# Swapping side chains on a minibinder for a pentapeptide repeat protein

The target is a pentapeptide repeat-containing protein from Actinomycetes, possibly a single domain of it. The binder is a three-helix miniprotein of 71 residues.

Target sequence: MTRYVDEDLHGAEFRECDLTGARLIGVVMQDAVIDGLITNLVVNGVDVTEYVEAELDRRHPVRVLIRSEDLADLREASRQLHSAWAATIERIRRTPGIEHRSVHDEWSAVQTMRHLDLSRN

Starting binder: MSSKERILEKLEKANEALEIFLESGDFEKAIKALEELQEEVKKESPALAREMKRIIEEMKELYKKLKKLES

The site is mostly helical. The target's Ile66, Leu74, Leu81, Trp85, Ile89 and Ile92 form a hydrophobic stretch, accompanied by polar His60, Glu69 and Arg91. The starting binder lays helix 3 along this surface, with support from helices 1 and 2.

All structures and effects on binding here are computed, not measured. Each trial makes one swap in the best binder so far, called the parent.

## 1. Arg54Lys

The predicted verdict on Arg54Lys is strongly detrimental. In the parent, this helix 3 arginine lies against the target's His60 and hydrogen-bonds to it. With lysine, the binder cannot be placed reliably. Lysine keeps the positive charge, so arginine's reach or its flat guanidinium group probably matters.

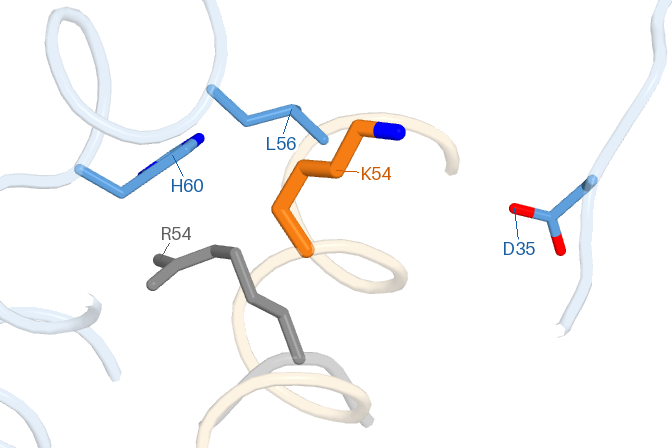
Arg54Lys, with the old side chain in gray, the new one in orange, and the target's Asp35, Leu56 and His60 in blue. Dashes in these pictures mark polar contacts in a single prediction; the discussion ignores those that don't recur across predictions.

## 2. Leu62Ile

After Leu62Ile, the binder is expected to bind far more loosely. Leu62, on helix 3, nestles among the target's Ile66, Leu74, Ala77, Ser78 and Leu81, whereas the variant has no dependable pose. Isoleucine is just as large but branches closer to the backbone, which suggests that this pocket is selective about shape.

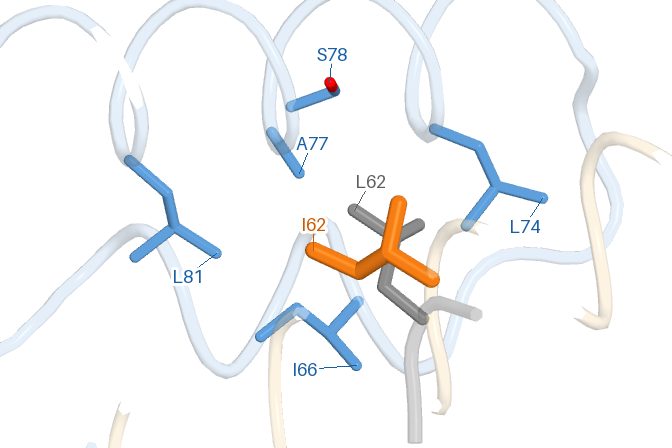
Leu62Ile among the target's Ile66, Leu74, Ala77, Ser78 and Leu81.

## 3. Glu51Gln

Think of Glu51Gln as a downgrade to predicted binding. The parent's glutamate, on helix 3, forms a salt bridge with the target's Arg91. Glutamine has nearly the same shape without the charge, and the binder's placement becomes uncertain. The lost charge pairing is the likely cause.

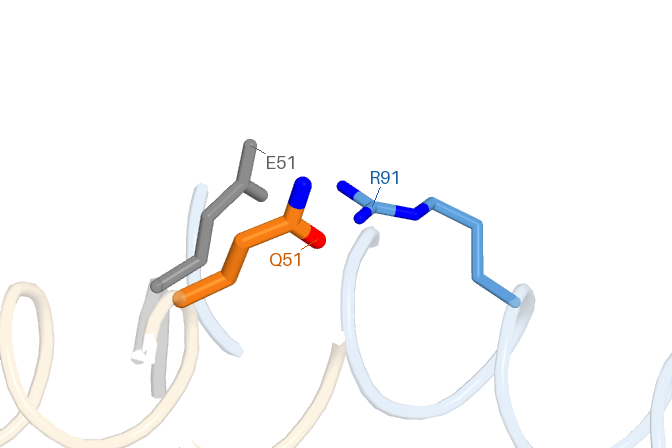
Glu51Gln beside the target's Arg91, with the variant laid onto the parent's pose.

## 4. Leu66Ala

Relative to the parent, Leu66Ala leaves the modelled association about the same. Leu66, late in helix 3, touches the target's Leu74. With alanine the binder shifts, and this position meets the target's Leu116 and Leu118. New contacts from the binder's Phe21 and Leu22 to the target's Gln111, Thr112 and His115 may compensate. The swap is not kept.

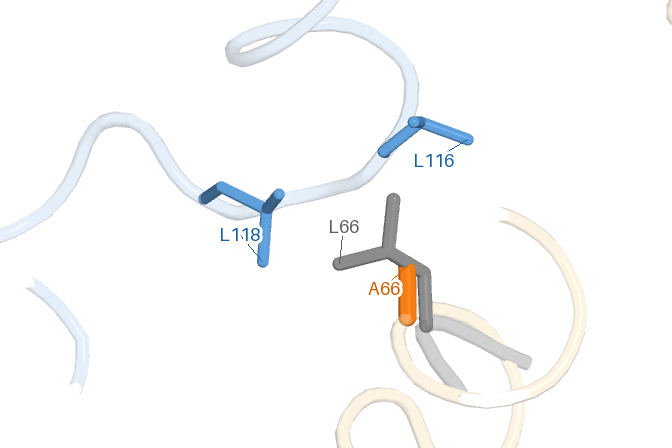
Leu66Ala near the target's Leu116 and Leu118, with the parent laid onto the new pose.

## 5. Arg54Glu

Following Arg54Glu, predicted binding is sharply reduced. The arginine that engages the target's His60 gives way to a shorter, negative side chain, and no trustworthy pose emerges. Since lysine also fares badly, the missing guanidinium is a more consistent explanation than charge reversal alone.

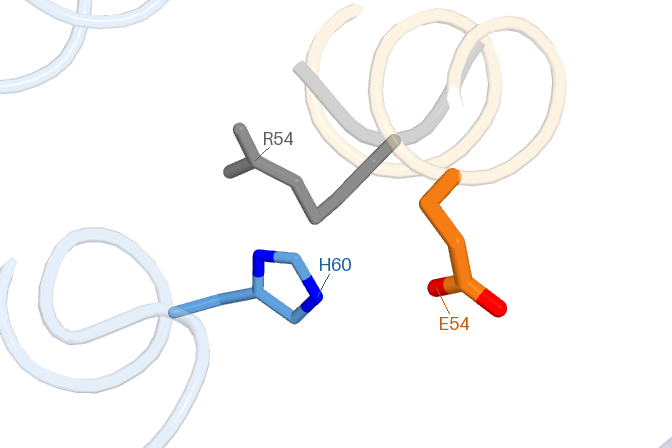
Arg54Glu beside the target's His60.

## 6. Lys65Leu

Lys65Leu comes out as highly detrimental to computed binding. This helix 3 lysine hydrogen-bonds to the backbone of the target's Ser68, pairs with its Glu69 and rests against its Leu74. Leucine could offer only the hydrophobic contact, which may explain why the variant cannot be docked with confidence.

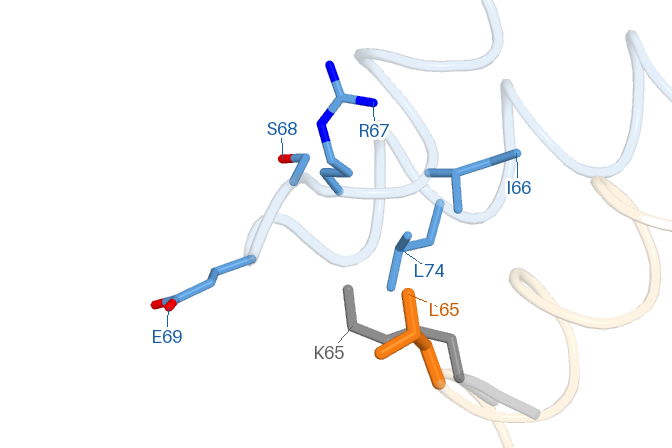
Lys65Leu with the target's Ile66, Arg67, Ser68, Glu69 and Leu74.

## 7. Arg54His

After Arg54His, the binder is predicted to bind more loosely. The penalty is smaller than with lysine or glutamate, though the pose is again unresolved. Histidine is flat and can hydrogen-bond, but it may be too short to reproduce arginine's contact with the target's His60.

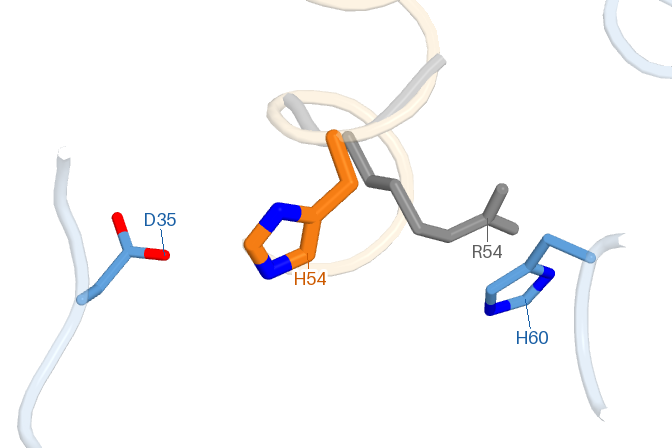
Arg54His near the target's Asp35 and His60, with the variant laid onto the parent's pose.

## 8. Leu69Arg

Think of Leu69Arg as roughly neutral for predicted binding. Near the end of helix 3, the leucine only grazes the target's Leu71 and Leu74. Arginine adds a hydrogen bond to the backbone of the target's Glu69, but at the interface's edge, competition from water may cancel the benefit. The parent stays.

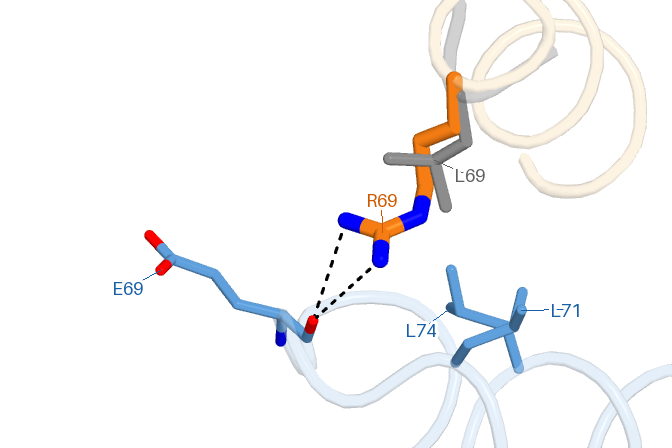
Leu69Arg with the target's Glu69, Leu71 and Leu74.

## 9. Leu48Ile

Relative to the parent, Leu48Ile strengthens the modelled association. Early in helix 3, leucine leans on the target's Arg91. Isoleucine keeps that contact and also reaches the target's Ile92, although the binder's Leu11 loses touch with the target's Arg93. Branching near the backbone appears to suit this surface. The swap is carried forward.

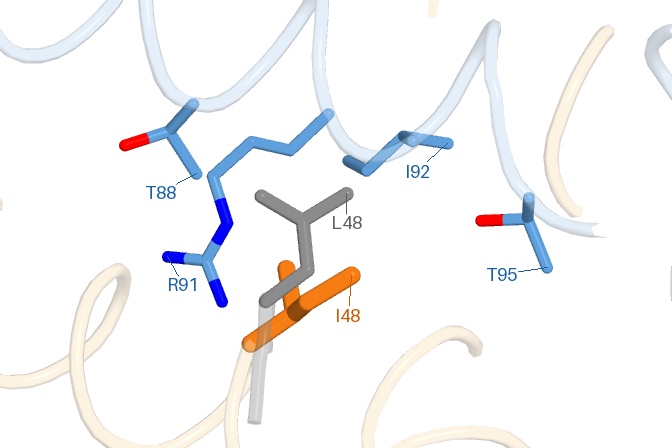
Leu48Ile with the target's Thr88, Arg91, Ile92 and Thr95.

## 10. Pro46Gly

Following Pro46Gly, predicted binding is enhanced. Proline, at the start of helix 3, makes no lasting contact, and glycine merely brushes the target's Arg101, so the effect is probably indirect. A more flexible backbone may let the binder settle differently.

The pose does shift. The binder's Lys4 leaves the target's Ile98 for its Ile92 and Arg93, hydrogen-bonding to the Ile92 backbone. The binder's Lys42 escapes the like charge of the target's Arg15, while Ile48 gives up its contact with the target's Arg91. Gly46 joins Ile48 in the parent.

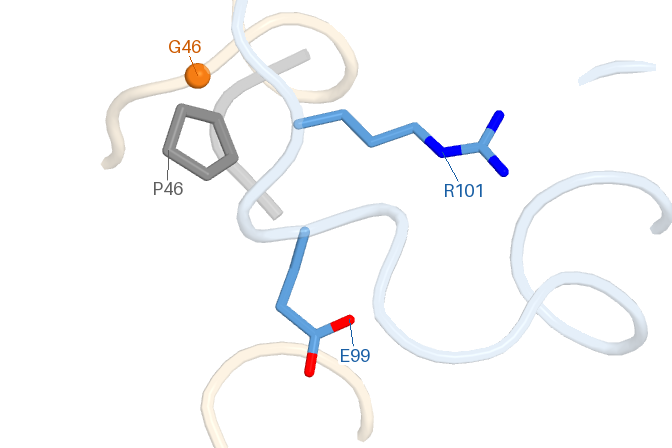
Pro46Gly near the target's Glu99 and Arg101.

## 11. Glu39Lys

The computed verdict on Glu39Lys is strongly detrimental. Neither side chain at this helix 2 position holds a contact with the target, so local contacts do not explain the result. The binder shifts, and its Lys4 returns to the target's Ile98, abandoning Ile92 and Arg93, which may contribute.

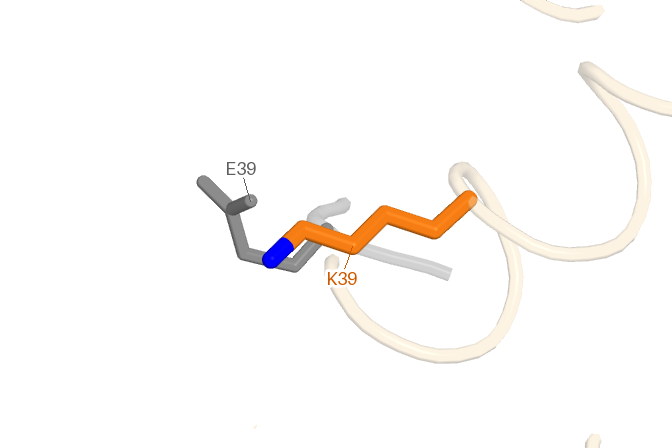
Glu39Lys, with the parent laid onto the new pose and no target residue close enough to draw.

## 12. Arg50Phe

After Arg50Phe, the binder is expected to bind tighter. The helix 3 arginine lies against the target's Asp35, whereas phenylalanine meets its Trp107. Bringing two aromatic side chains together plausibly buries more nonpolar surface.

Elsewhere, the binder's Lys4 and Glu5 gain salt bridges with the target's Glu99 and Arg93, respectively, though the binder's Glu12 approaches the like-charged target residue Glu90. Phe50 is carried forward.

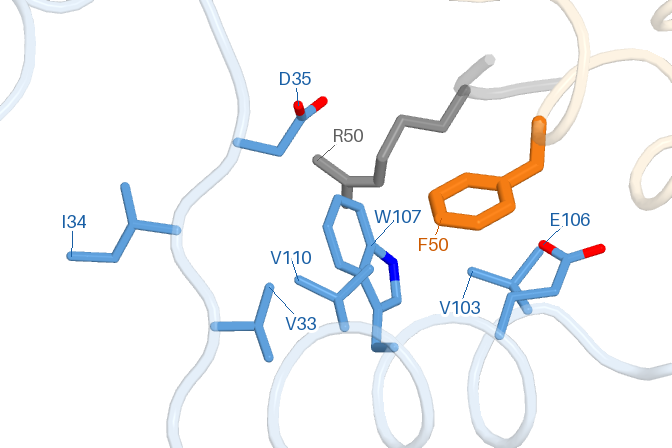
Arg50Phe with target residues including Asp35, Val103, Trp107 and Val110.

## 13. Glu51Trp

Think of Glu51Trp as a major downgrade to predicted binding. In this parent, Glu51 pairs with the target's Arg91 and touches its Ile92 and Ile98, despite sitting near its Glu106. Tryptophan instead meets the target's Trp107 and Val110 in a shifted pose, and the binder's Lys42 loses a salt bridge with the target's Glu16. The added hydrophobic contact apparently cannot replace what is lost.

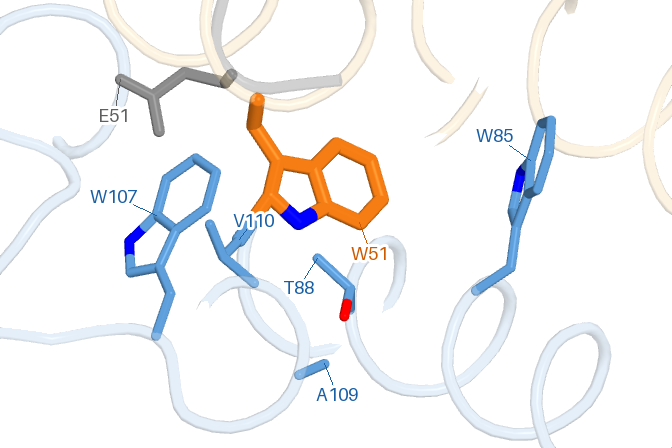
Glu51Trp near the target's Trp85, Thr88, Trp107 and Val110, with the parent laid onto the new pose.

## 14. Glu61Gln

Relative to the parent, Glu61Gln hardly alters the computed association. Both side chains at this helix 3 position only skim the target's Ile66, so the charge seems to contribute little. The swap is not kept.

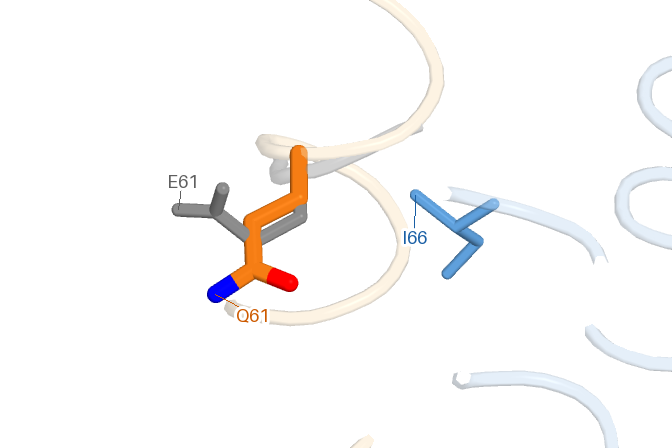
Glu61Gln beside the target's Ile66.

## 15. Leu62Ile

Following Leu62Ile, now made in the current parent, predicted binding is greatly reduced. Leucine contacts the target's Leu74, Ser78 and Leu81, while isoleucine trades Leu74 for the target's Ile66 and Ala77. Some contacts appear elsewhere, but the binder's Lys4 and Glu5 lose their salt bridges. The same outcome in two backgrounds supports a preference for leucine's shape.

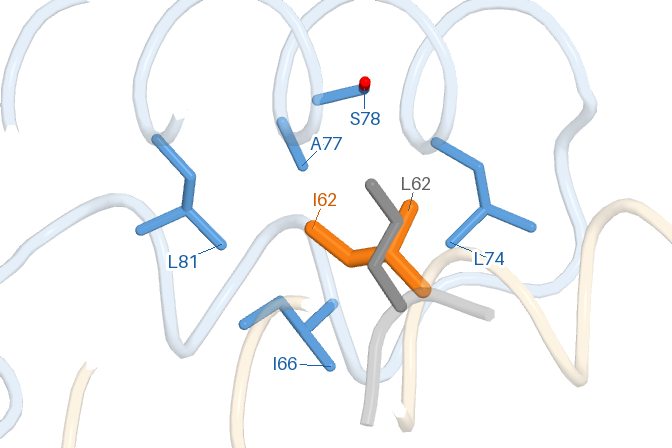
Leu62Ile with the target's Ile66, Leu74, Ala77, Ser78 and Leu81.

## 16. Glu51Asn

Glu51Asn comes out as highly detrimental to modelled binding. Shorter and uncharged, asparagine loses the salt bridge with the target's Arg91 and only grazes its Val110 and Arg114 as the pose shifts. The binder's Leu34 also leaves the target's Trp85. Every replacement tried at position 51 removes the negative charge, making that the likeliest shared cause.

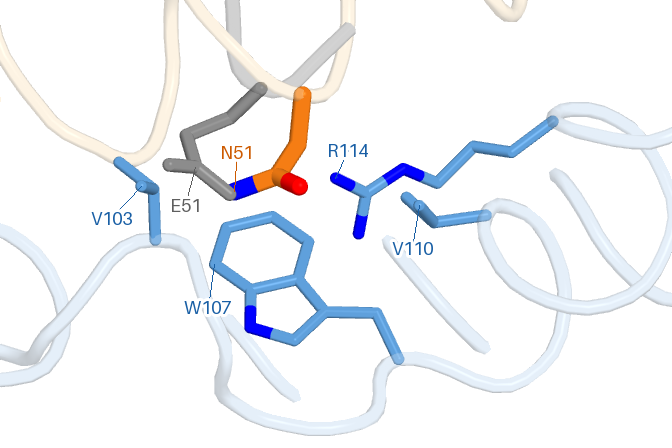
Glu51Asn near the target's Val103, Trp107, Val110 and Arg114, with the parent laid onto the new pose.

## 17. Glu12Lys

After Glu12Lys, the binder is predicted to bind much as before. On helix 1, glutamate touches the target's Ile89 and pairs with its Arg93, but also sits near its Glu90. Lysine retains just a glancing contact with Ile89. Losing an attraction and a repulsion together may even out. The parent stays.

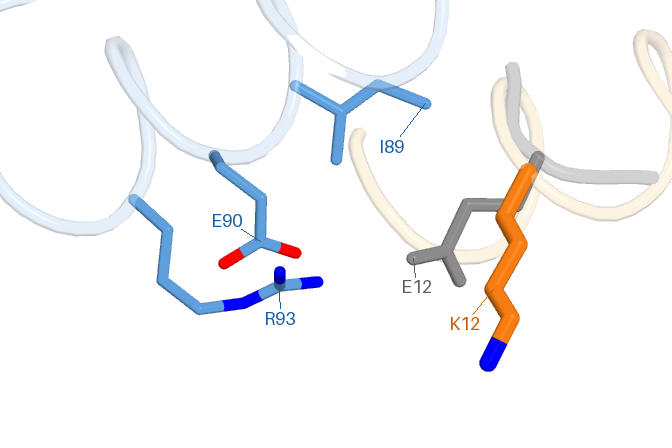
Glu12Lys with the target's Ile89, Glu90 and Arg93.

## 18. Leu34Met

Think of Leu34Met as a downgrade to expected binding. Both side chains reach from helix 2 to the target's Trp85, so that contact alone does not explain the drop. The longer, more flexible methionine may disturb helix 1, where Lys4 and Glu5 lose their salt bridges and Leu8 parts from the target's Ile89.

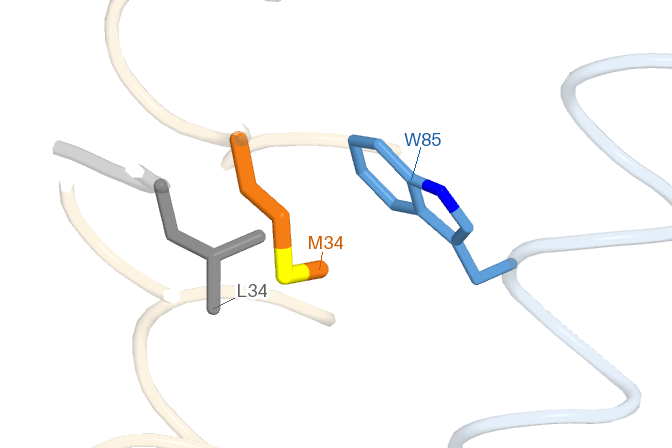
Leu34Met beside the target's Trp85, with the parent laid onto the new pose.

## 19. Glu5Asp

Relative to the parent, Glu5Asp leaves the predicted association essentially unchanged. The helix 1 glutamate forms a salt bridge with the target's Arg93, whereas the shorter aspartate makes no persistent contact. The bridge seems dispensable, perhaps because the binder's Glu12 also pairs with that arginine. The swap is not kept.

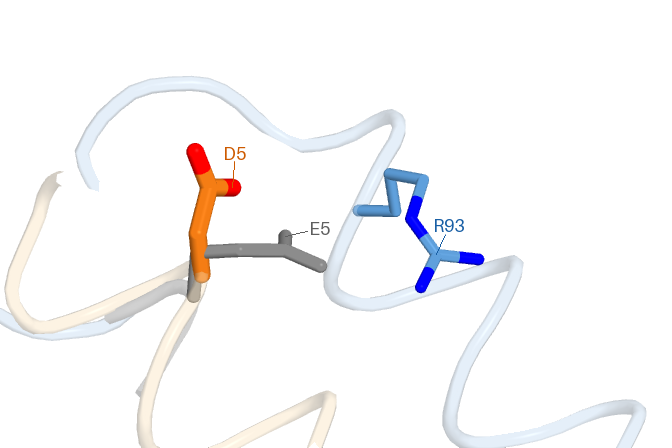
Glu5Asp near the target's Arg93.

## The final design

The best design carries Pro46Gly, Leu48Ile and Arg50Phe. It is predicted to bind far better than the starting binder, and its interface is modelled with confidence.

Final binder: MSSKERILEKLEKANEALEIFLESGDFEKAIKALEELQEEVKKESGAIAFEMKRIIEEMKELYKKLKKLES

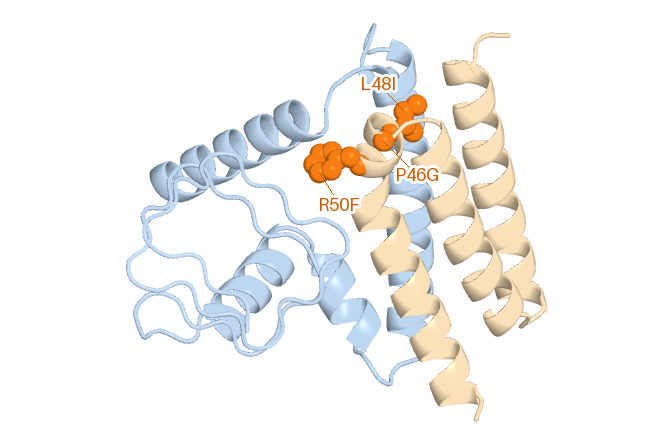
The final complex, with the target in pale blue, the binder in pale orange, and the side chains that differ from the start as orange spheres.

## What this target wants from a binder

The predictions favor a hydrophobic face covering the target from Leu74 to Ile92. The binder's Leu18, Leu34, Leu37, Met52, Ile55, Ile56 and Met59 gather around the target's Trp85, though only Leu34 is tested here. Shape matters position by position: leucine is favored over methionine at 34 and over isoleucine at 62, while isoleucine beats leucine at 48.

They also favor specific polar partners on helix 3: Glu51 for the target's Arg91, Arg54 for its His60, and Lys65 for its Glu69 and nearby backbone. Early in that helix, they prefer glycine to proline at 46, and an aromatic Phe50 against the target's Trp107.

Binder positions 5, 12, 61, 66 and 69 each tolerate the one swap tried, without a clear gain. The predictions argue against replacing the polar partners, even with similar residues, and against lysine at 39, even though that position makes no lasting contact with the target.